User: The target is acyl carrier protein phosphodiesterase from Apibacter.

Target sequence: MNIVAHQLLSYQIPDIQLGNVLGEIVRGKGYQNYPQSIATGILLHRHIDSFTDSHPIVKETTSIFHQSYGKFAPIITDVIYDYFLIKNWHLFWDEDFELFKKSCYDLVQCTEILFPKKLDTILNSLIEDDWFEKYSTYEGIEWTLHHLTKKSKFNQSIADMGNSIKEIYLQEKKIERHFLEFFPQLQIFCKEFIIKLMPEYDILIQQNNAHRL

Starting binder sequence: DEELLRRIERAGEKSKGDPKKEKVQKKLMELFKDEGGDEENEKMALDIIEDMKKVEDINMKVLFKVLLWQLILKNISDENPEKKQDLMLLLIF

Predicted complex (target, then binder):
Amino acid sequence: MNIVAHQLLSYQIPDIQLGNVLGEIVRGKGYQNYPQSIATGILLHRHIDSFTDSHPIVKETTSIFHQSYGKFAPIITDVIYDYFLIKNWHLFWDEDFELFKKSCYDLVQCTEILFPKKLDTILNSLIEDDWFEKYSTYEGIEWTLHHLTKKSKFNQSIADMGNSIKEIYLQEKKIERHFLEFFPQLQIFCKEFIIKLMPEYDILIQQNNAHRL
Amino acid sequence: DEELLRRIERAGEKSKGDPKKEKVQKKLMELFKDEGGDEENEKMALDIIEDMKKVEDINMKVLFKVLLWQLILKNISDENPEKKQDLMLLLIF
Repeated sequence: MNIVAHQLLSYQIPDIQLGNVLGEIVRGKGYQNYPQSIATGILLHRHIDSFTDSHPIVKETTSIFHQSYGKFAPIITDVIYDYFLIKNWHLFWDEDFELFKKSCYDLVQCTEILFPKKLDTILNSLIEDDWFEKYSTYEGIEWTLHHLTKKSKFNQSIADMGNSIKEIYLQEKKIERHFLEFFPQLQIFCKEFIIKLMPEYDILIQQNNAHRL
Repeated sequence: DEELLRRIERAGEKSKGDPKKEKVQKKLMELFKDEGGDEENEKMALDIIEDMKKVEDINMKVLFKVLLWQLILKNISDENPEKKQDLMLLLIF
């Protein structure tokens, strides 16, 4: 899953949200250097990716892109699933997407000093280029996939993932159906994962879910 | 270590203009520089936890929590792991 989904699946708990961002870089037992609440977010990040990558429905979406993009096809699925999350935002969260986006950017900006310098450029680009907004439109998805292709071409020749936008458009109903069937299962998994490791957060998760009304 | 010092110093820049945040950051710096015994470091950690409760900026609380956690790991020995665990549990909320 991509960054919008990872942040939503943290249930707007700042410690879990920070931990989820740190999960991009903190490997192995490195989570032990953080408070349990933040370590839970690091572990959640890994389990979201594992649950997503192994899920039969997600594999059906990714199979659309395998022939043209090979091992990079899952990147396309992760990015386009953020688009369908934002398109269907009101089904999953009561607070407006723009307010949710601002709260995520504010947390990242406030806590940026906890990240390695090599990530400063990426995290600054997230806010300055408004990546959450880019995921909300096909034009922004295409731009994102072009950008990710250029970064990946540094190590090997691959087809431009931005060209997948044509297939995404043609198969929109199928991919959206896959997302709408999959994402509720991932939400339940993430809720149960957080409560198992942080029972104190059960009340917070219930309160944040109540905003769906 | 040098990285933790830099992070506490940069947290000072983010705390500028807010007396409650500045108080927490100054005590974090005192705990970093203090080479006192475990009892003195434990008392300072508890004082920082109390002052963090008064900080209204939720994101700054998260930042201060990580910095204090790293200071507890650095400056409070494992001779009494129950006391160290108790401090770490207070950082959950």

None of these binders has been made or tested, so all structures and outcomes are predictions.

Is A11L predicted to weaken or strengthen the binder's grip on the target?

Model: Neither, the predicted grip is essentially unchanged. In helix 1, A11 only grazes the target's I113. Leucine rests against it more fully, with no evident benefit, so the starting binder remains the parent sequence.

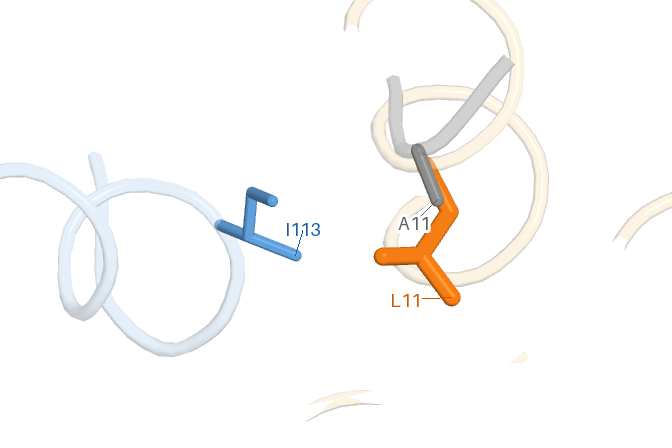
A11L beside the target's I113, with the old side chain gray, the new one orange and the target residue blue. Only one of the repeated predictions is pictured each time, with dashes for its possible hydrogen bonds; some don't hold up in repeat predictions, and the text doesn't count them.

User: Judge the L73I design: does predicted binding drop?

Model: No, it climbs. Both side chains lie against the target's N33 from helix 4, so the contacts don't explain the gain. L73I joins the parent sequence.

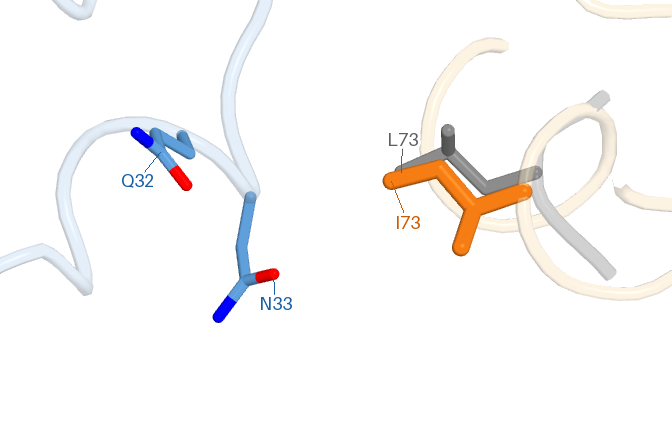
L73I with the target's Q32 and N33.

User: Is L89K harmful or helpful?

Model: Helpful, according to the prediction. Neither residue at this helix 5 position keeps a steady contact with the target, though the neighboring M88 now meets the target's P35. Lysine may suit a solvent-facing site better and help the helix settle. L89K is carried forward.

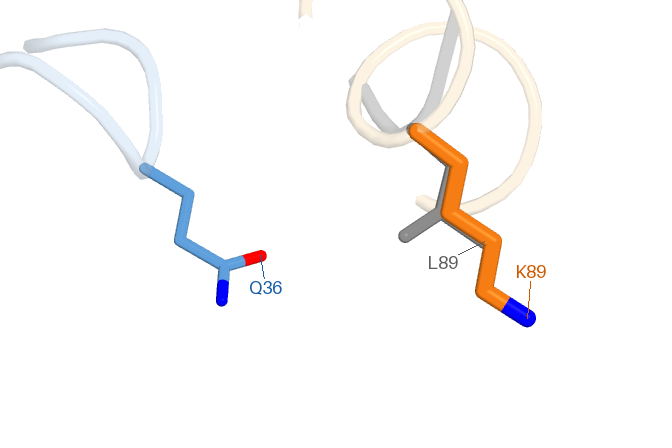
L89K with the target's Q36.

User: Is W69F harmful or helpful to the complex?

Model: Neither; it is predicted to be roughly neutral. W69 in helix 4 covers the target's Y34 and P35, and phenylalanine keeps both while adding N33. Nearby contacts shift, but a smaller aromatic ring seems sufficient. The parent sequence keeps W69.

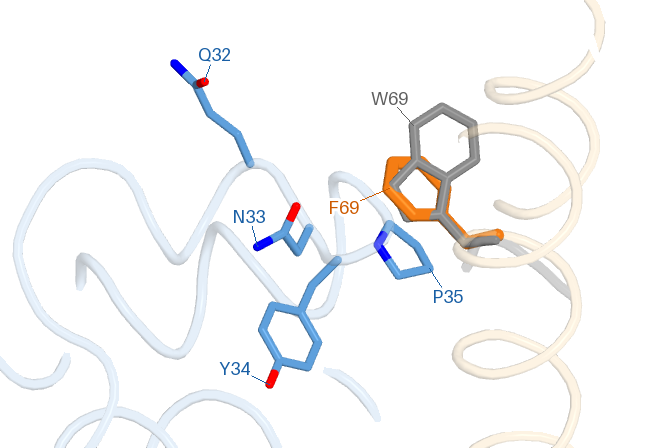
W69F with the target's N33, Y34 and P35.

User: Is the design with K65R, L67Y and Q70A worth pursuing for binding?

Model: No, it is predicted to bind far worse. In the parent's helix 4, K65 forms a salt bridge with the target's D15, while L67 skims the target's L114 and Q70 its N33 and Y34. This design cannot be placed on the target with confidence, so its contacts are unknown and no single mutation can be blamed. None is kept.

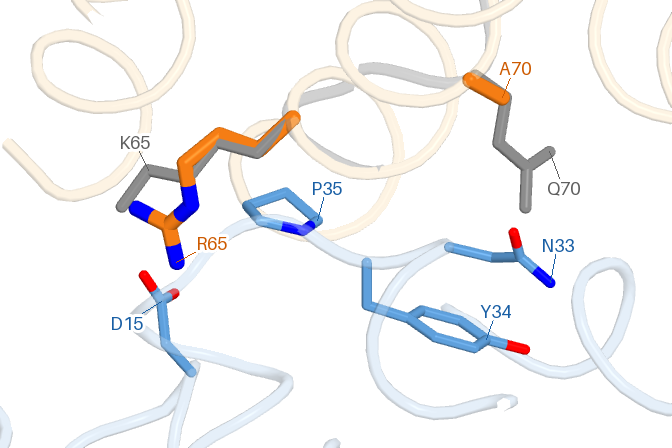
K65R and Q70A laid onto the parent's pose, with the target's D15, N33, Y34 and P35.

User: Predict the direction in which L63F, M88A and L91R shift affinity.

Model: Downward; predicted affinity falls a long way. F63 in helix 4 still meets the target's I113 and L114. In helix 5, A88 loses the target's P35 and only skims Q36, while R91 trades that P35 for a salt bridge with the target's E200. The binder's I92 also leaves the target's M198 and E200. Lost hydrophobic packing may outweigh the new charge pair, but the mutations' effects cannot be separated. None is carried forward.

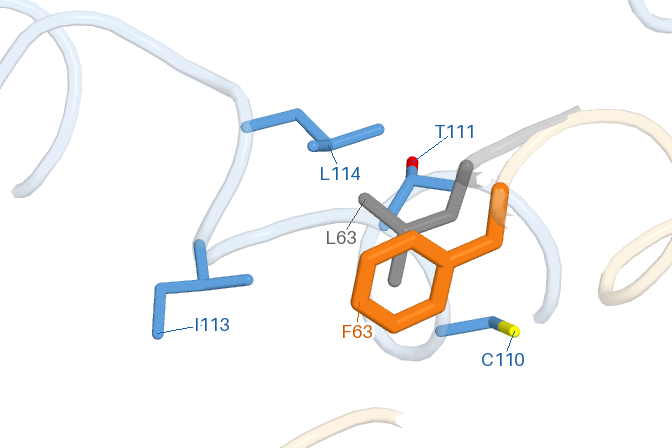
L63F with the target's C110, T111, I113 and L114.

User: Does I58V weaken or strengthen the grip?

Model: Neither, the predicted grip is about the same. Both residues touch the target's P14 from helix 4, so isoleucine's extra carbon appears dispensable. I58 stays.

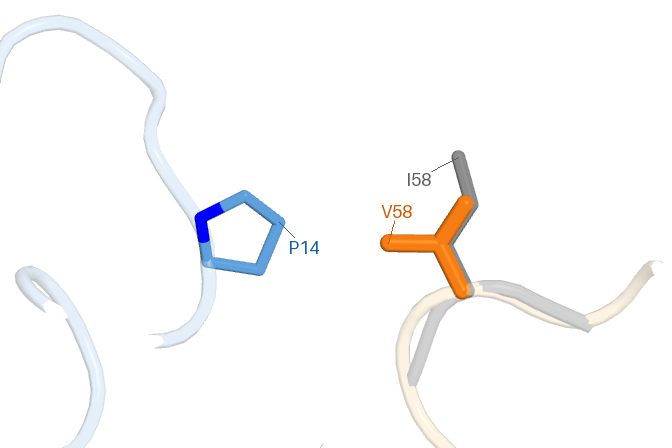
I58V with the target's P14.

User: Judge the design with R7M, I58F and L91Q: does binding drop?

Model: Yes, it drops in the model. R7 in helix 1 hydrogen bonds to the backbone of the target's I113 and L114, which methionine only brushes. F58 hardly engages the target's P14, and Q91 gives up leucine's contact with the target's P35. Any of these losses could contribute, and the parent sequence stands.

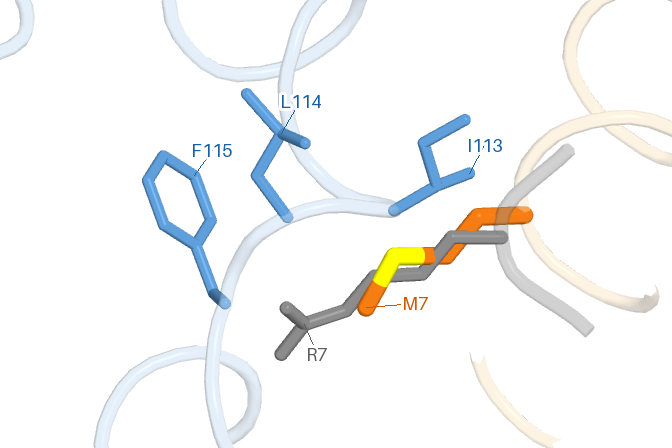
R7M with the target's I113, L114 and F115.

User: Is K14H harmful or helpful?

Model: Neither; predicted binding holds steady. From helix 1, K14 hydrogen bonds to the target's Q109 backbone, leans on C110 and forms a salt bridge with E112. Histidine retains only glancing contact with Q109 and C110. The lysine's polar interactions may be worth little because water competes for them. The parent sequence retains K14.

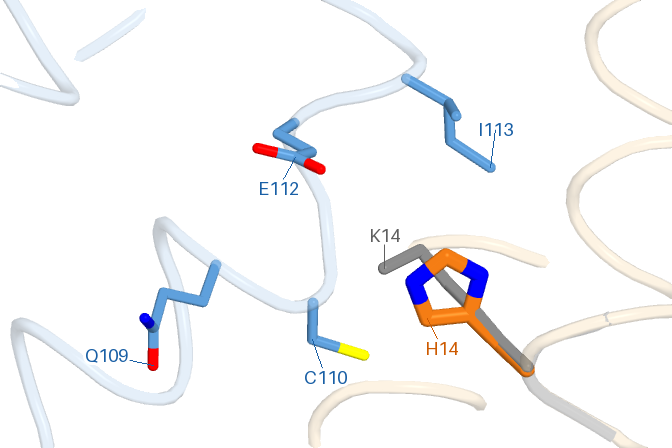
K14H with the target's Q109, C110 and E112.

User: Is K65I harmful or helpful to the complex?

Model: Harmful, going by the prediction. Isoleucine reaches the target's P35 but cannot replace the salt bridge to D15, and the binder's V66, I73 and M88 lose contacts too. This charge pair seems to matter, so K65 stays.

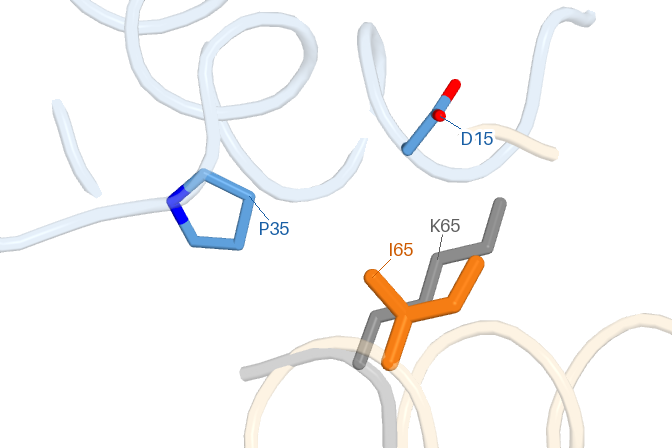
K65I with the target's D15 and P35.

User: Is the design with R7Q, W69F and I73L worth pursuing for binding?

Model: Not for binding; the computed effect is roughly neutral. Q7 keeps a hydrogen bond to the target's I113 backbone, F69 covers the target's N33, Y34 and P35, and L73 only grazes that N33. Glutamine may preserve part of arginine's role, although opposing effects could be canceling. The parent sequence is unchanged.

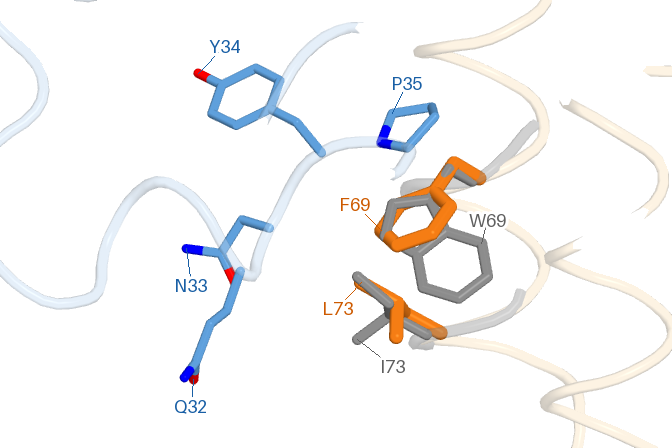
W69F and I73L with the target's N33, Y34 and P35.

User: Predict the direction in which L63I shifts affinity.

Model: Downward; predicted affinity is far lower. L63 nestles against the target's I113 and L114. Isoleucine keeps I113 but trades L114 for C110 and T111, suggesting that branching near the backbone fits this hydrophobic patch poorly. The binder's K14 also loses its usual partners, though the K14H result argues against that as the main cause. L63 stays.

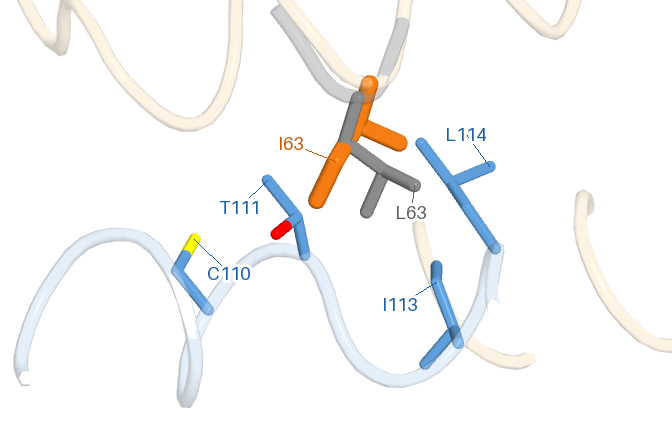
L63I with the target's C110, T111, I113 and L114.

User: Do K14M, Q70F and M88R weaken or strengthen the grip?

Model: They greatly weaken the predicted grip. M14 keeps only the contact with the target's C110, F70 settles against the target's Y34, and R88 adds a hydrogen bond to that tyrosine's backbone while still touching the target's P35 and Q36. These contacts don't explain so large a fall or single out a mutation. All are set aside.

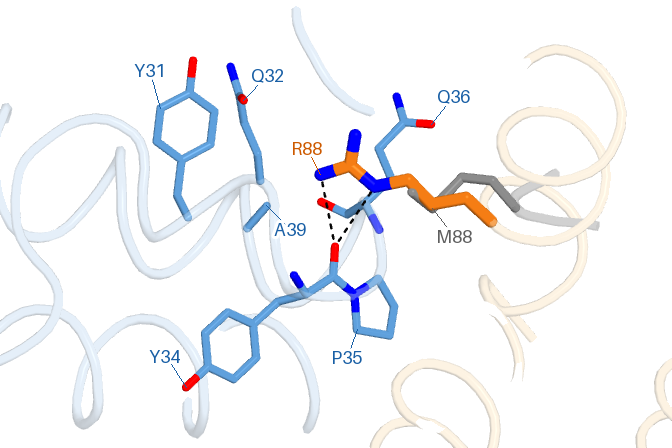
M88R with the target's Y34, P35 and Q36.

User: Judge the design with R7M, L63Y and Q70W: does binding drop?

Model: Yes, predicted binding drops steeply. M7 loses arginine's hydrogen bonds to the target backbone. Y63 spreads onto the target's L18, C110 and T111 and hydrogen bonds to the backbone of L107 and T111, while W70 engages the target's N33, Y34 and L114. The binder's R10 and K14 contacts also change, so the bulky rings may disturb the fit despite touching more of the target. The parent sequence stands.

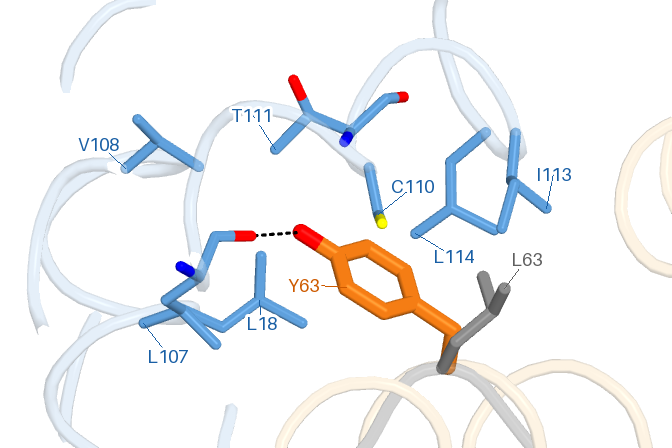
L63Y with the target's L18, L107, T111, I113 and L114.

User: Is I92W harmful or helpful?

Model: Very harmful, in the model. I92, in the binder's terminal loop, lies against the target's M198 and E200. Tryptophan keeps M198 but exchanges E200 for Q36, and the binder's M88 and L91 both leave the target's P35. The large ring may be displacing helix 5. I92 stays.

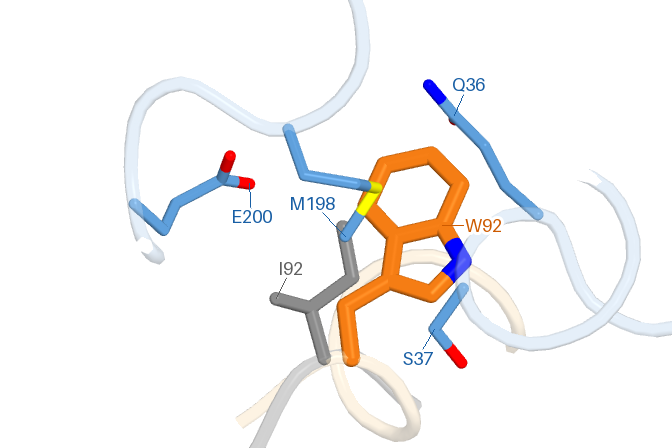
I92W with the target's Q36, M198 and E200.

User: Are L71T, I73L and M88D harmful or helpful to the complex?

Model: Helpful, the prediction suggests. D88 keeps methionine's contacts with the target's P35 and Q36 and adds a hydrogen bond to the Q36 backbone. In helix 4, position 71 has no steady target contact before or after, L73 still meets the target's N33, and Q70 gains a hydrogen bond to that residue's backbone. The new bonds may explain the gain, but no mutation is isolated. All three are carried forward.

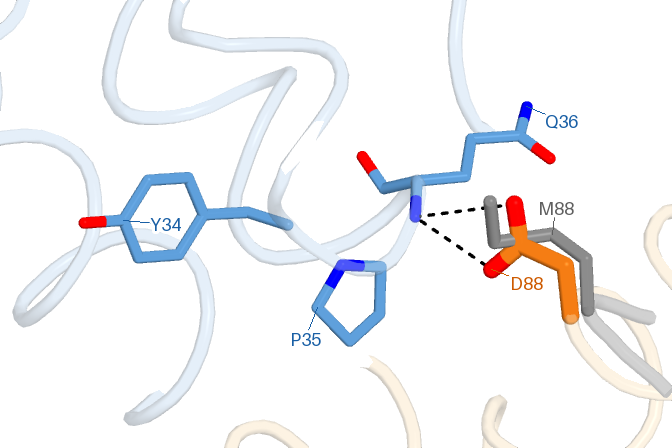
M88D with the target's Y34, P35 and Q36.

User: Which design is best overall, and what does this target want from a binder?

Model: The best carries L71T, M88D and L89K, with position 73 back to leucine, and is predicted to bind far better than the start.

Its sequence: DEELLRRIERAGEKSKGDPKKEKVQKKLMELFKDEGGDEENEKMALDIIEDMKKVEDINMKVLFKVLLWQTILKNISDENPEKKQDLDKLLIF

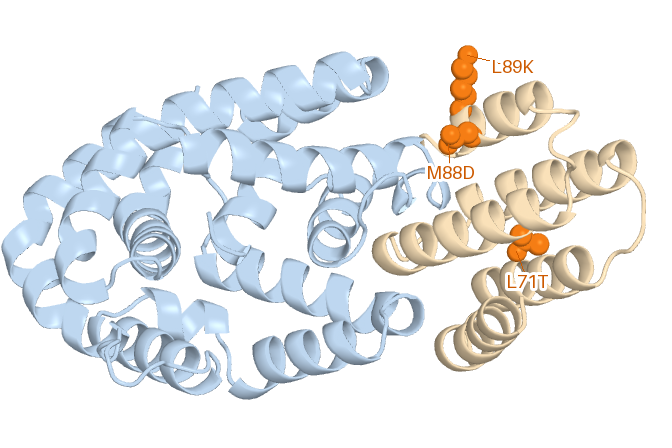
The final complex, with the target pale blue, the binder pale orange and the side chains that differ from the start as orange spheres.

The predictions favor an interface built around the binder's helix 4: leucine at 63 against the target's I113 and L114, lysine at 65 paired with the target's D15, and tryptophan or phenylalanine at 69 over the target's Y34 and P35. Near the binder's end, they favor lysine over leucine at 89 and isoleucine over tryptophan at 92. Aspartate at 88, leucine at 91 and a hydrogen bond donor at 7 also look suitable, though that evidence comes from combined mutations. Binder positions 11, 14 and 58 tolerate the single mutations tried.

The predictions argue against isoleucine at 63 or 65, tryptophan at 92 and, less certainly, aromatic rings at 63. Side chains that fit the target's surface appear to matter more than side chains that touch more of it.